Student: A loop of the target, the bacterial regulatory protein RecX, carries the only glutamate in a site rich in arginine and lysine. How does a minibinder meet such a surface?

Target sequence: MTSQLSQQAQACAKAYLAQREHSRLELHHKLIKKGFDSTVIATVLTQLQTDNLLSDERFVENYLRVRISKGYGPLRIEQELRERGIASTLLSQALNCHDPQWLTRAQQAWQKRFGQNLSPDRREQAKQIRFLQYRGFTNTQIKAVLSNSMNEES

Starting binder: MTEREKYVLRNLKILISLLKDIAQIKLQQYKEAKSLEDKIKVLESFVEPTERAINDFIYYAKNDTYD

This is the structural model for those sequences.
Amino acid sequence: MTSQLSQQAQACAKAYLAQREHSRLELHHKLIKKGFDSTVIATVLTQLQTDNLLSDERFVENYLRVRISKGYGPLRIEQELRERGIASTLLSQALNCHDPQWLTRAQQAWQKRFGQNLSPDRREQAKQIRFLQYRGFTNTQIKAVLSNSMNEES
Amino acid sequence: MTEREKYVLRNLKILISLLKDIAQIKLQQYKEAKSLEDKIKVLESFVEPTERAINDFIYYAKNDTYD
């Protein structure tokens, strides 16, 4: 039998889930901020998982799609998912930083920011490297992007 | 349907489930209230959480974001 506090917490949690996917940890933190007791929260979130309204797997899939579309790289996305409580096993299943698609995505982020501006100037090259590092691409991907863009001029 | 439209539809189904839960809570409070004045206060209290839930849903349907 659900208590009145559990019913209120469930309604609050559904309001967040109707907005977008959430990780269990993210939703837990939001409900704590609303003033619910952690025991009540644990019961509610477990029921929502049983009902398939809450899923870390779906959250990861949707989070990846959104962050990739915003031009972020695998290292940054991995850190953001860890901060949201995603276990290392799920991360390794969902995110492979060696997937060749990440090079394509790094090239797209570089082109969007710098407009195919190839420069032999070391200061400009350092700026481009720092940008791609900030976006969370691997050094291997960054080197390949800057090398490939020079080769494309030939 | 596009994948974005399927995702928004999933969220709409959750919104409908939430609105049903809110309505059930208010119905129980209405039954438990001791006076007509208090019953009317229960009915008045229905508006704000319903509007907030709908407005938030619409915002995220328009804005595909985690920021």
């Amino acid at each position: 039998m659900t208590s009145q506090l559990s019913q209120q917490a469930q309604a609050c949690a559904k309001a967040y889930l109707a907005q977008r996917e959430h990780s269990r940890l993210e939703l837990h933190h939001k409900l704590i901020k609303k003033g619910f007791d952690s025991t009540v929260i644990a019961t509610v979130l477990t029921q929502l998982q049983t009902d398939n309204l809450l899923s870390d797997e779906r959250f990861v899939e949707n989070y990846l799609r959104v962050r990739i579309s915003k031009g972020y790289g695998p290292l940054r996305i991995e850190q953001e998912l860890r901060e949201r409580g995603i276990a290392s096993t799920l991360l390794s299943q969902a995110l492979n930083c060696h997937d060749p698609q990440w090079l394509t995505r790094a090239q797209q982020a570089w082109q969007k920011r710098f407009g195919q501006n190839l420069s032999p100037d070391r200061r400009e090259q350092a700026k481009q490297i720092r940008f791609l590092q900030y976006r969370g691409f691997t050094n291997t991907q960054i080197k390949a992007v800057l090398s490939n863009s020079m080769n494309e001029e030939s | 349907m596009t994948e974005r439209e399927k995702y928004v539809l999933r969220n709409l189904k959750i919104l409908i489930s939430l609105l049903k839960d809110i309505a059930q809570i208010k119905l129980q409070q209405y039954k438990e209230a001791k006076s007509l004045e208090d019953k009317i206060k229960v009915l008045e209290s229905f508006v704000e959480p319903t509007e907030r839930a709908i407005n938030d849903f619409i915002y995220y349907a328009k804005n595909d974001t985690y920021d």

Tutor: The structures and effects on binding here are computed, so treat them as plausible estimates rather than measurements. The binder's first helix lies along target Lys14, Leu17 and Ala18, reaching that glutamate, Glu21. Its second helix touches target Gln19, and its tail meets the target helix bearing Asn62 and Arg67.

Student: What does the first trial, Q24K, do?

Tutor: It leaves the ranking about level. Neither glutamine nor lysine at this first-helix position holds steady contact with the target, so the starting binder remains the working design.

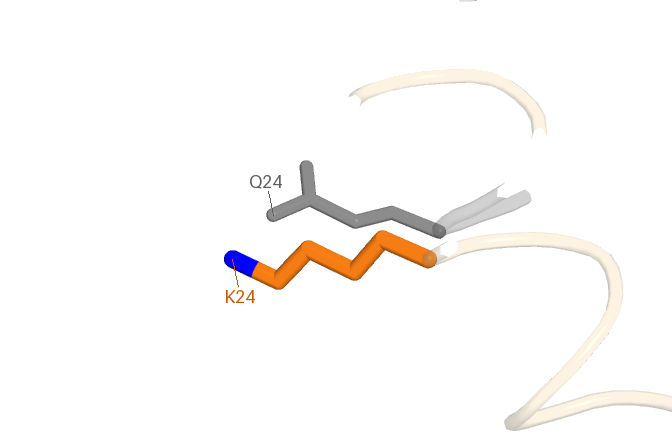
Q24K, with no target residue near enough to draw; close-ups show old side chains in gray, new ones in orange and target residues in blue. Each close-up shows one of several predicted models, with close polar atoms joined by dashes; some don't hold up in repeat predictions, and the text doesn't count them.

Student: And D67G, at the end of the tail?

Tutor: It is predicted to destabilize the complex severely. Aspartate forms a salt bridge with target Arg67, whereas glycine makes no lasting contact. The lost charge and a floppier tail may both contribute.

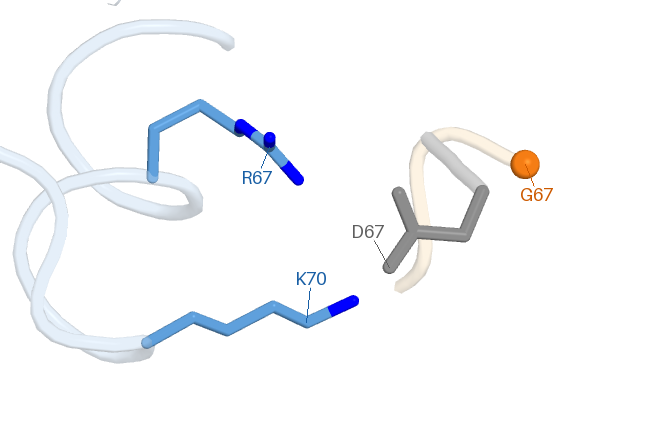
D67G with target Arg67 and Lys70.

Student: What about Y60F, in the second helix?

Tutor: The calculation strongly disfavors it. Both rings pack against target Gln19, but binder Tyr7 and Tyr66 lose their hydrogen bonds to target Asn62. Removing the hydroxyl may shift the fit, though the local contacts don't show why.

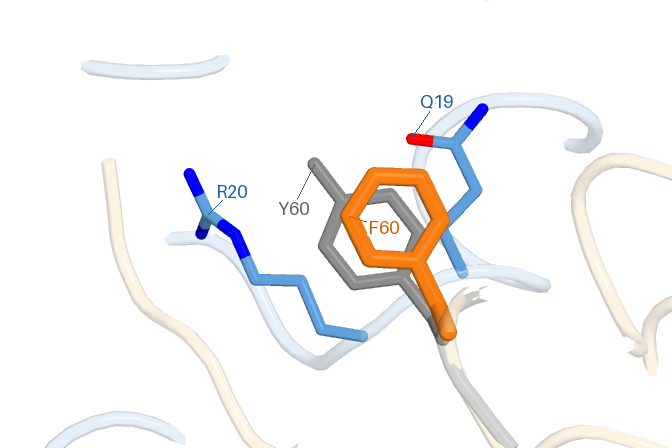
Y60F with target Gln19 and Arg20.

Student: How do N11R and D56S fare together?

Tutor: They are predicted to improve binding, and both enter the working design. In the first helix, Asn11 merely rested on target Ala18. Arginine also reaches target Arg20, hydrogen-bonds to the Leu17 backbone and takes over the Glu21 salt bridge from binder Arg10. In the second helix, Ser56 hydrogen-bonds to target Gln19, where aspartate only packed. This trial cannot divide the credit.

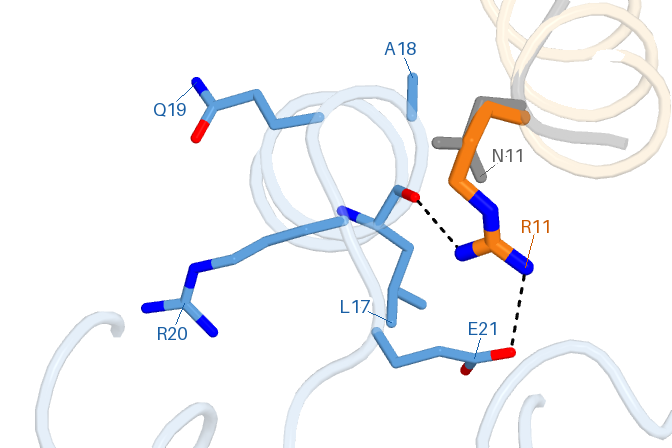
N11R with target Leu17, Ala18, Arg20 and Glu21.

Student: What happens with L18F and Y60K?

Tutor: The pair ranks far lower, with no reliable placement of the binder. Leu18 had nestled against target Ala11, Lys14 and Ala15, and Tyr60 against target Gln19. Phenylalanine might crowd that helix, or lysine might suit the basic site poorly.

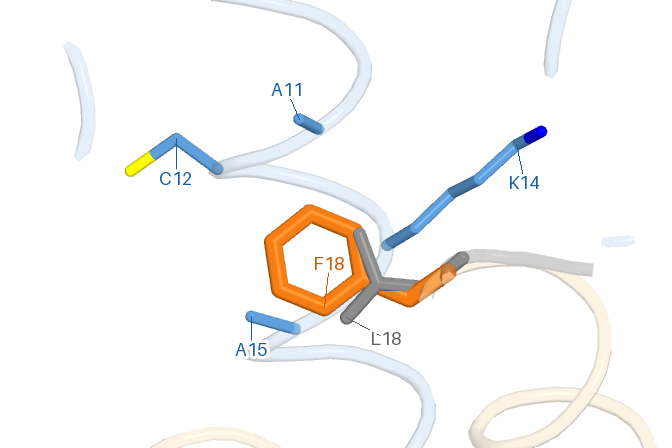
L18F laid onto the earlier pose, with target Ala11, Lys14 and Ala15.

Student: And D21Y, in the first helix?

Tutor: Predicted binding hardly changes. Aspartate's salt bridge with target Lys14 gives way to tyrosine packing on target Gln7 and Ala11, perhaps an even trade. The working design keeps Asp21.

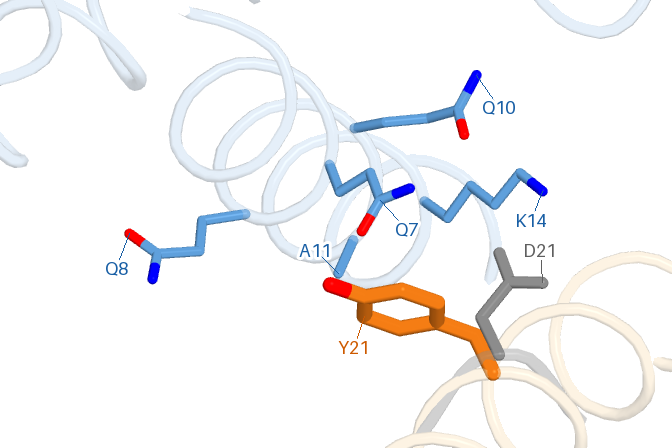
D21Y with target Gln7, Ala11 and Lys14.

Student: What about L15E with D67Q?

Tutor: They are expected to hurt badly, and the binder's position becomes uncertain. First-helix Leu15 only grazed target Ala18, while Asp67 paired with target Arg67. Glutamine lacks that charge, and glutamate may be awkward in leucine's place, but either could be responsible.

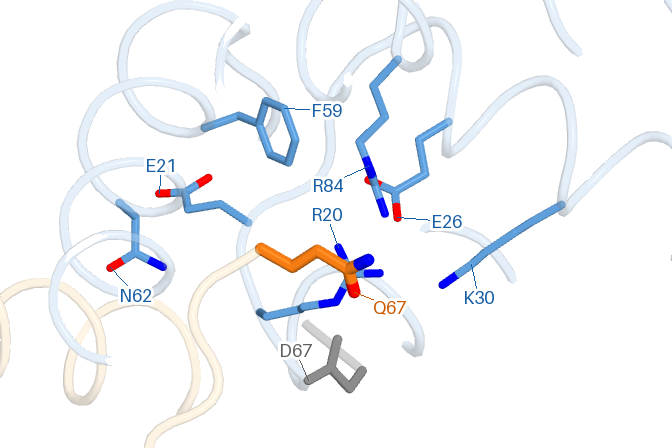
D67Q laid onto the earlier pose, with target residues including Arg20, Glu21 and Asn62.

Student: How about R11K with Y66L?

Tutor: This combination is predicted to impair binding. Lysine keeps arginine's main contacts, including the bridge to target Glu21. Tail residue Tyr66 lay against target Arg20, Phe59, Asn62, Tyr63 and Val66, hydrogen-bonding to Asn62. Leucine gives up Phe59 and Asn62, though its backbone bonds to Arg20, and binder Asp67 loses its salt bridge.

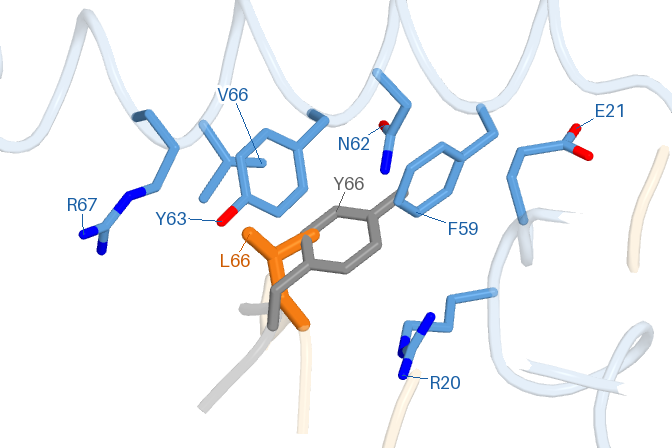
Y66L with target Arg20, Phe59, Asn62 and Tyr63.

Student: And F57L with Y60L, both in the second helix?

Tutor: They rank much lower, and the binder docks differently. Position 57 loses its faint touch on target Ala18, while position 60 leaves target Gln19 and just brushes target Asn62 and Arg65. The aromatic rings may support the original pose, although their roles aren't separated here.

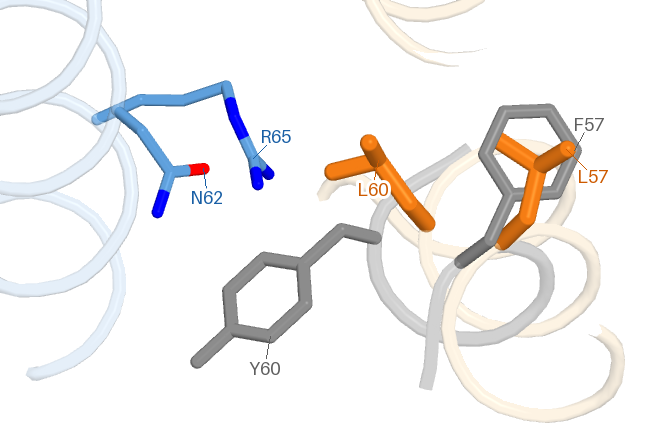
F57L and Y60L, with the old binder laid onto the new pose and target Asn62 and Arg65 drawn.

Student: What does Y66L do alone?

Tutor: The calculation is roughly indifferent, and Tyr66 stays. Leucine has no steady target contact, and binder Asp67 again loses its bridge, so the contacts don't explain this tolerance. The earlier paired penalty probably involves R11K, alone or in combination, and a broken bridge seems insufficient to explain D67G.

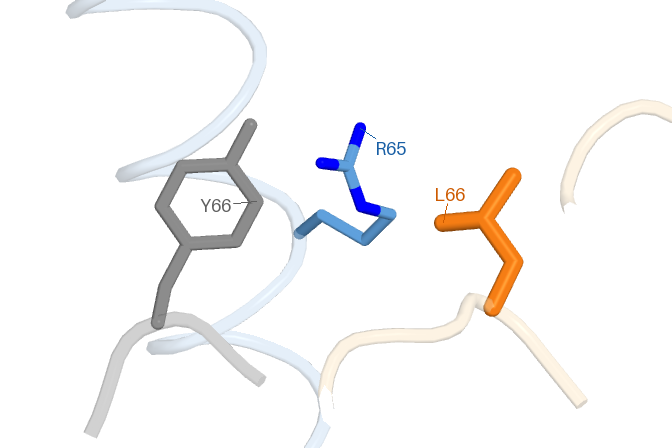
Y66L, with the old binder laid onto the new pose and target Arg65 drawn.

Student: What about L18E?

Tutor: It ranks about the same and isn't adopted. Glutamate packs on target Ala11, Lys14 and Ala15 just as leucine does, suggesting that this position doesn't need a hydrophobic side chain.

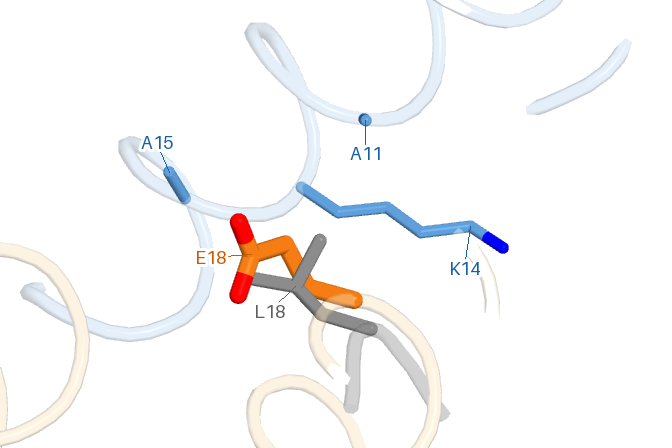
L18E with target Ala11, Lys14 and Ala15.

Student: And D21S with D67W?

Tutor: Together they are predicted to destabilize the complex. Serine scarcely reaches target Lys14, and both aspartates' salt bridges disappear. Tryptophan spreads over target Arg20, Phe59, Asn62, Tyr63 and Val66, while binder Tyr66 loses its Phe59 contact and Asn62 hydrogen bond. The new ring apparently competes for an occupied patch, though either substitution could carry the cost.

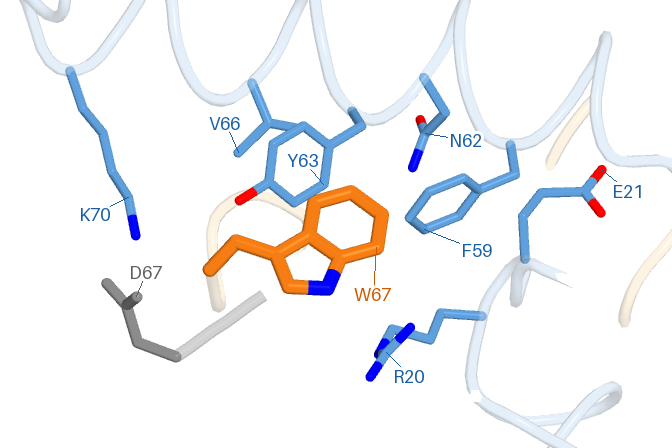
D67W with target Arg20, Phe59, Asn62 and Tyr63.

Student: How does Y7L fare?

Tutor: It is expected to hurt. This first-helix tyrosine packs on target Glu21 and Asn62, hydrogen-bonding to the former's backbone and to the latter. Leucine, shorter and without a hydroxyl, only skims target Asn62 and Arg65. Binder Arg11 also loses its Glu21 bridge, so tyrosine may help position it.

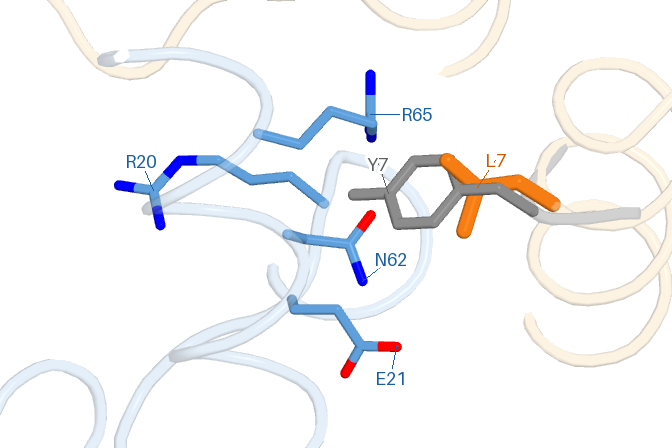
Y7L with target Glu21, Asn62 and Arg65.

Student: What about R11V?

Tutor: Binding is predicted to be greatly impaired. Valine still touches target Ala18 and Arg20 but cannot bridge to Glu21 or hydrogen-bond to the Leu17 backbone. With everything else unchanged, this suggests that arginine's reach and charge matter.

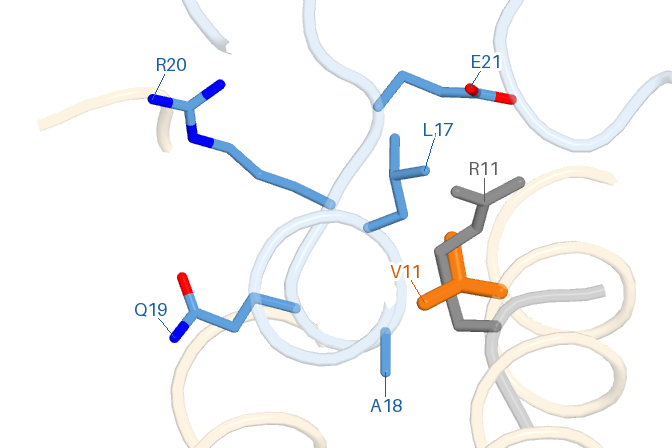
R11V with target Leu17, Ala18, Arg20 and Glu21.

Student: And L18A?

Tutor: It is favored by the calculation and joins the working design. Of leucine's partners, alanine retains only target Lys14. However, binder Leu15 now packs on target Ala18, and binder Asp21 gains packing on target Ala11 and a hydrogen bond to Gln10. A smaller side chain plausibly lets the helices settle closer, even though binder Ser56 loses its hydrogen bond.

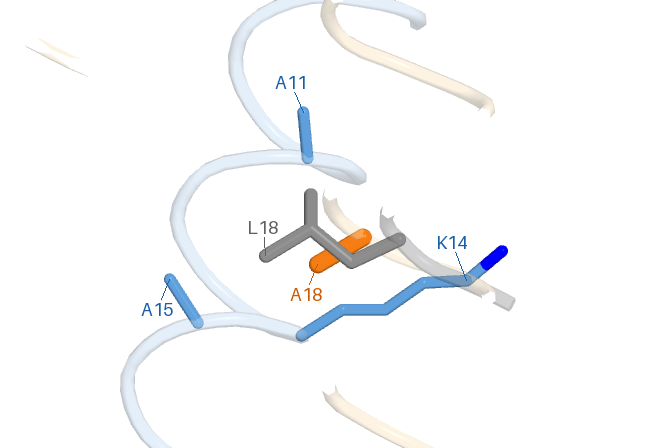
L18A with target Ala11, Lys14 and Ala15.

Student: What does R52H do in the second helix?

Tutor: It leaves predicted binding essentially unchanged. Arginine sits near the like-charged target Lys34, and histidine makes no steady contact. Any repulsion seems mild, and Arg52 stays.

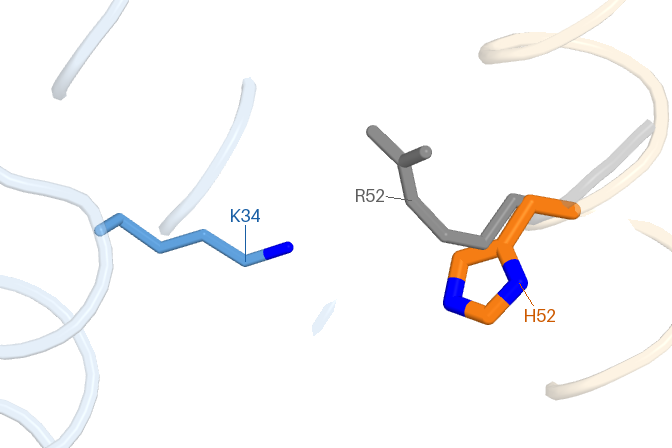
R52H with target Lys34.

Student: And R52E?

Tutor: The ranking stays about even, so it isn't kept. Glutamate forms a salt bridge with target Lys34, but such a pair may earn little if it is exposed to water.

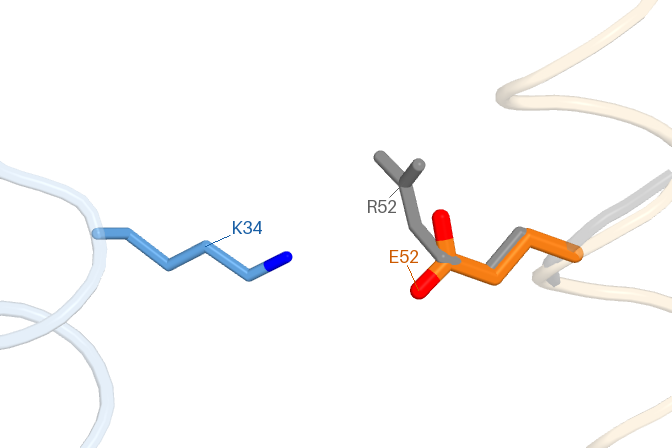
R52E with target Lys34.

Student: Which design comes out best overall?

Tutor: The one carrying N11R, D56S and L18A. It ranks far higher than the start, with a confidently predicted interface.

Final binder: MTEREKYVLRRLKILISALKDIAQIKLQQYKEAKSLEDKIKVLESFVEPTERAINSFIYYAKNDTYD

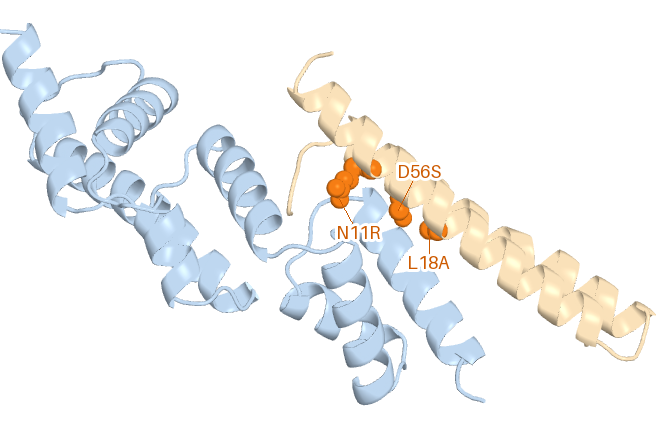
The final complex, with the target pale blue, the binder pale orange and side chains that differ from the start as orange spheres.

Student: So what does this target want from a binder?

Tutor: The predictions favor arginine at binder position 11 and tyrosine at 7, both engaging target Glu21. They favor alanine at 18, where the helices meet, and Ile14 remains packed against target Leu17, Ala18 and Leu53, though it is untested. They also prefer tyrosine at 60, beside target Gln19, and aspartate at 67, facing target Arg67. Ser56 is retained without separate evidence of benefit.

Positions 21, 24, 52 and 66 tolerate the single substitutions tried, so neither an added salt bridge nor a long list of contacts guarantees a predicted gain. The calculations argue against short hydrophobic replacements at 7 and 11, losing the hydroxyl at 60 and glycine at 67. Extra bulk at 18 or 67 is also suspect, though that evidence comes only from paired substitutions.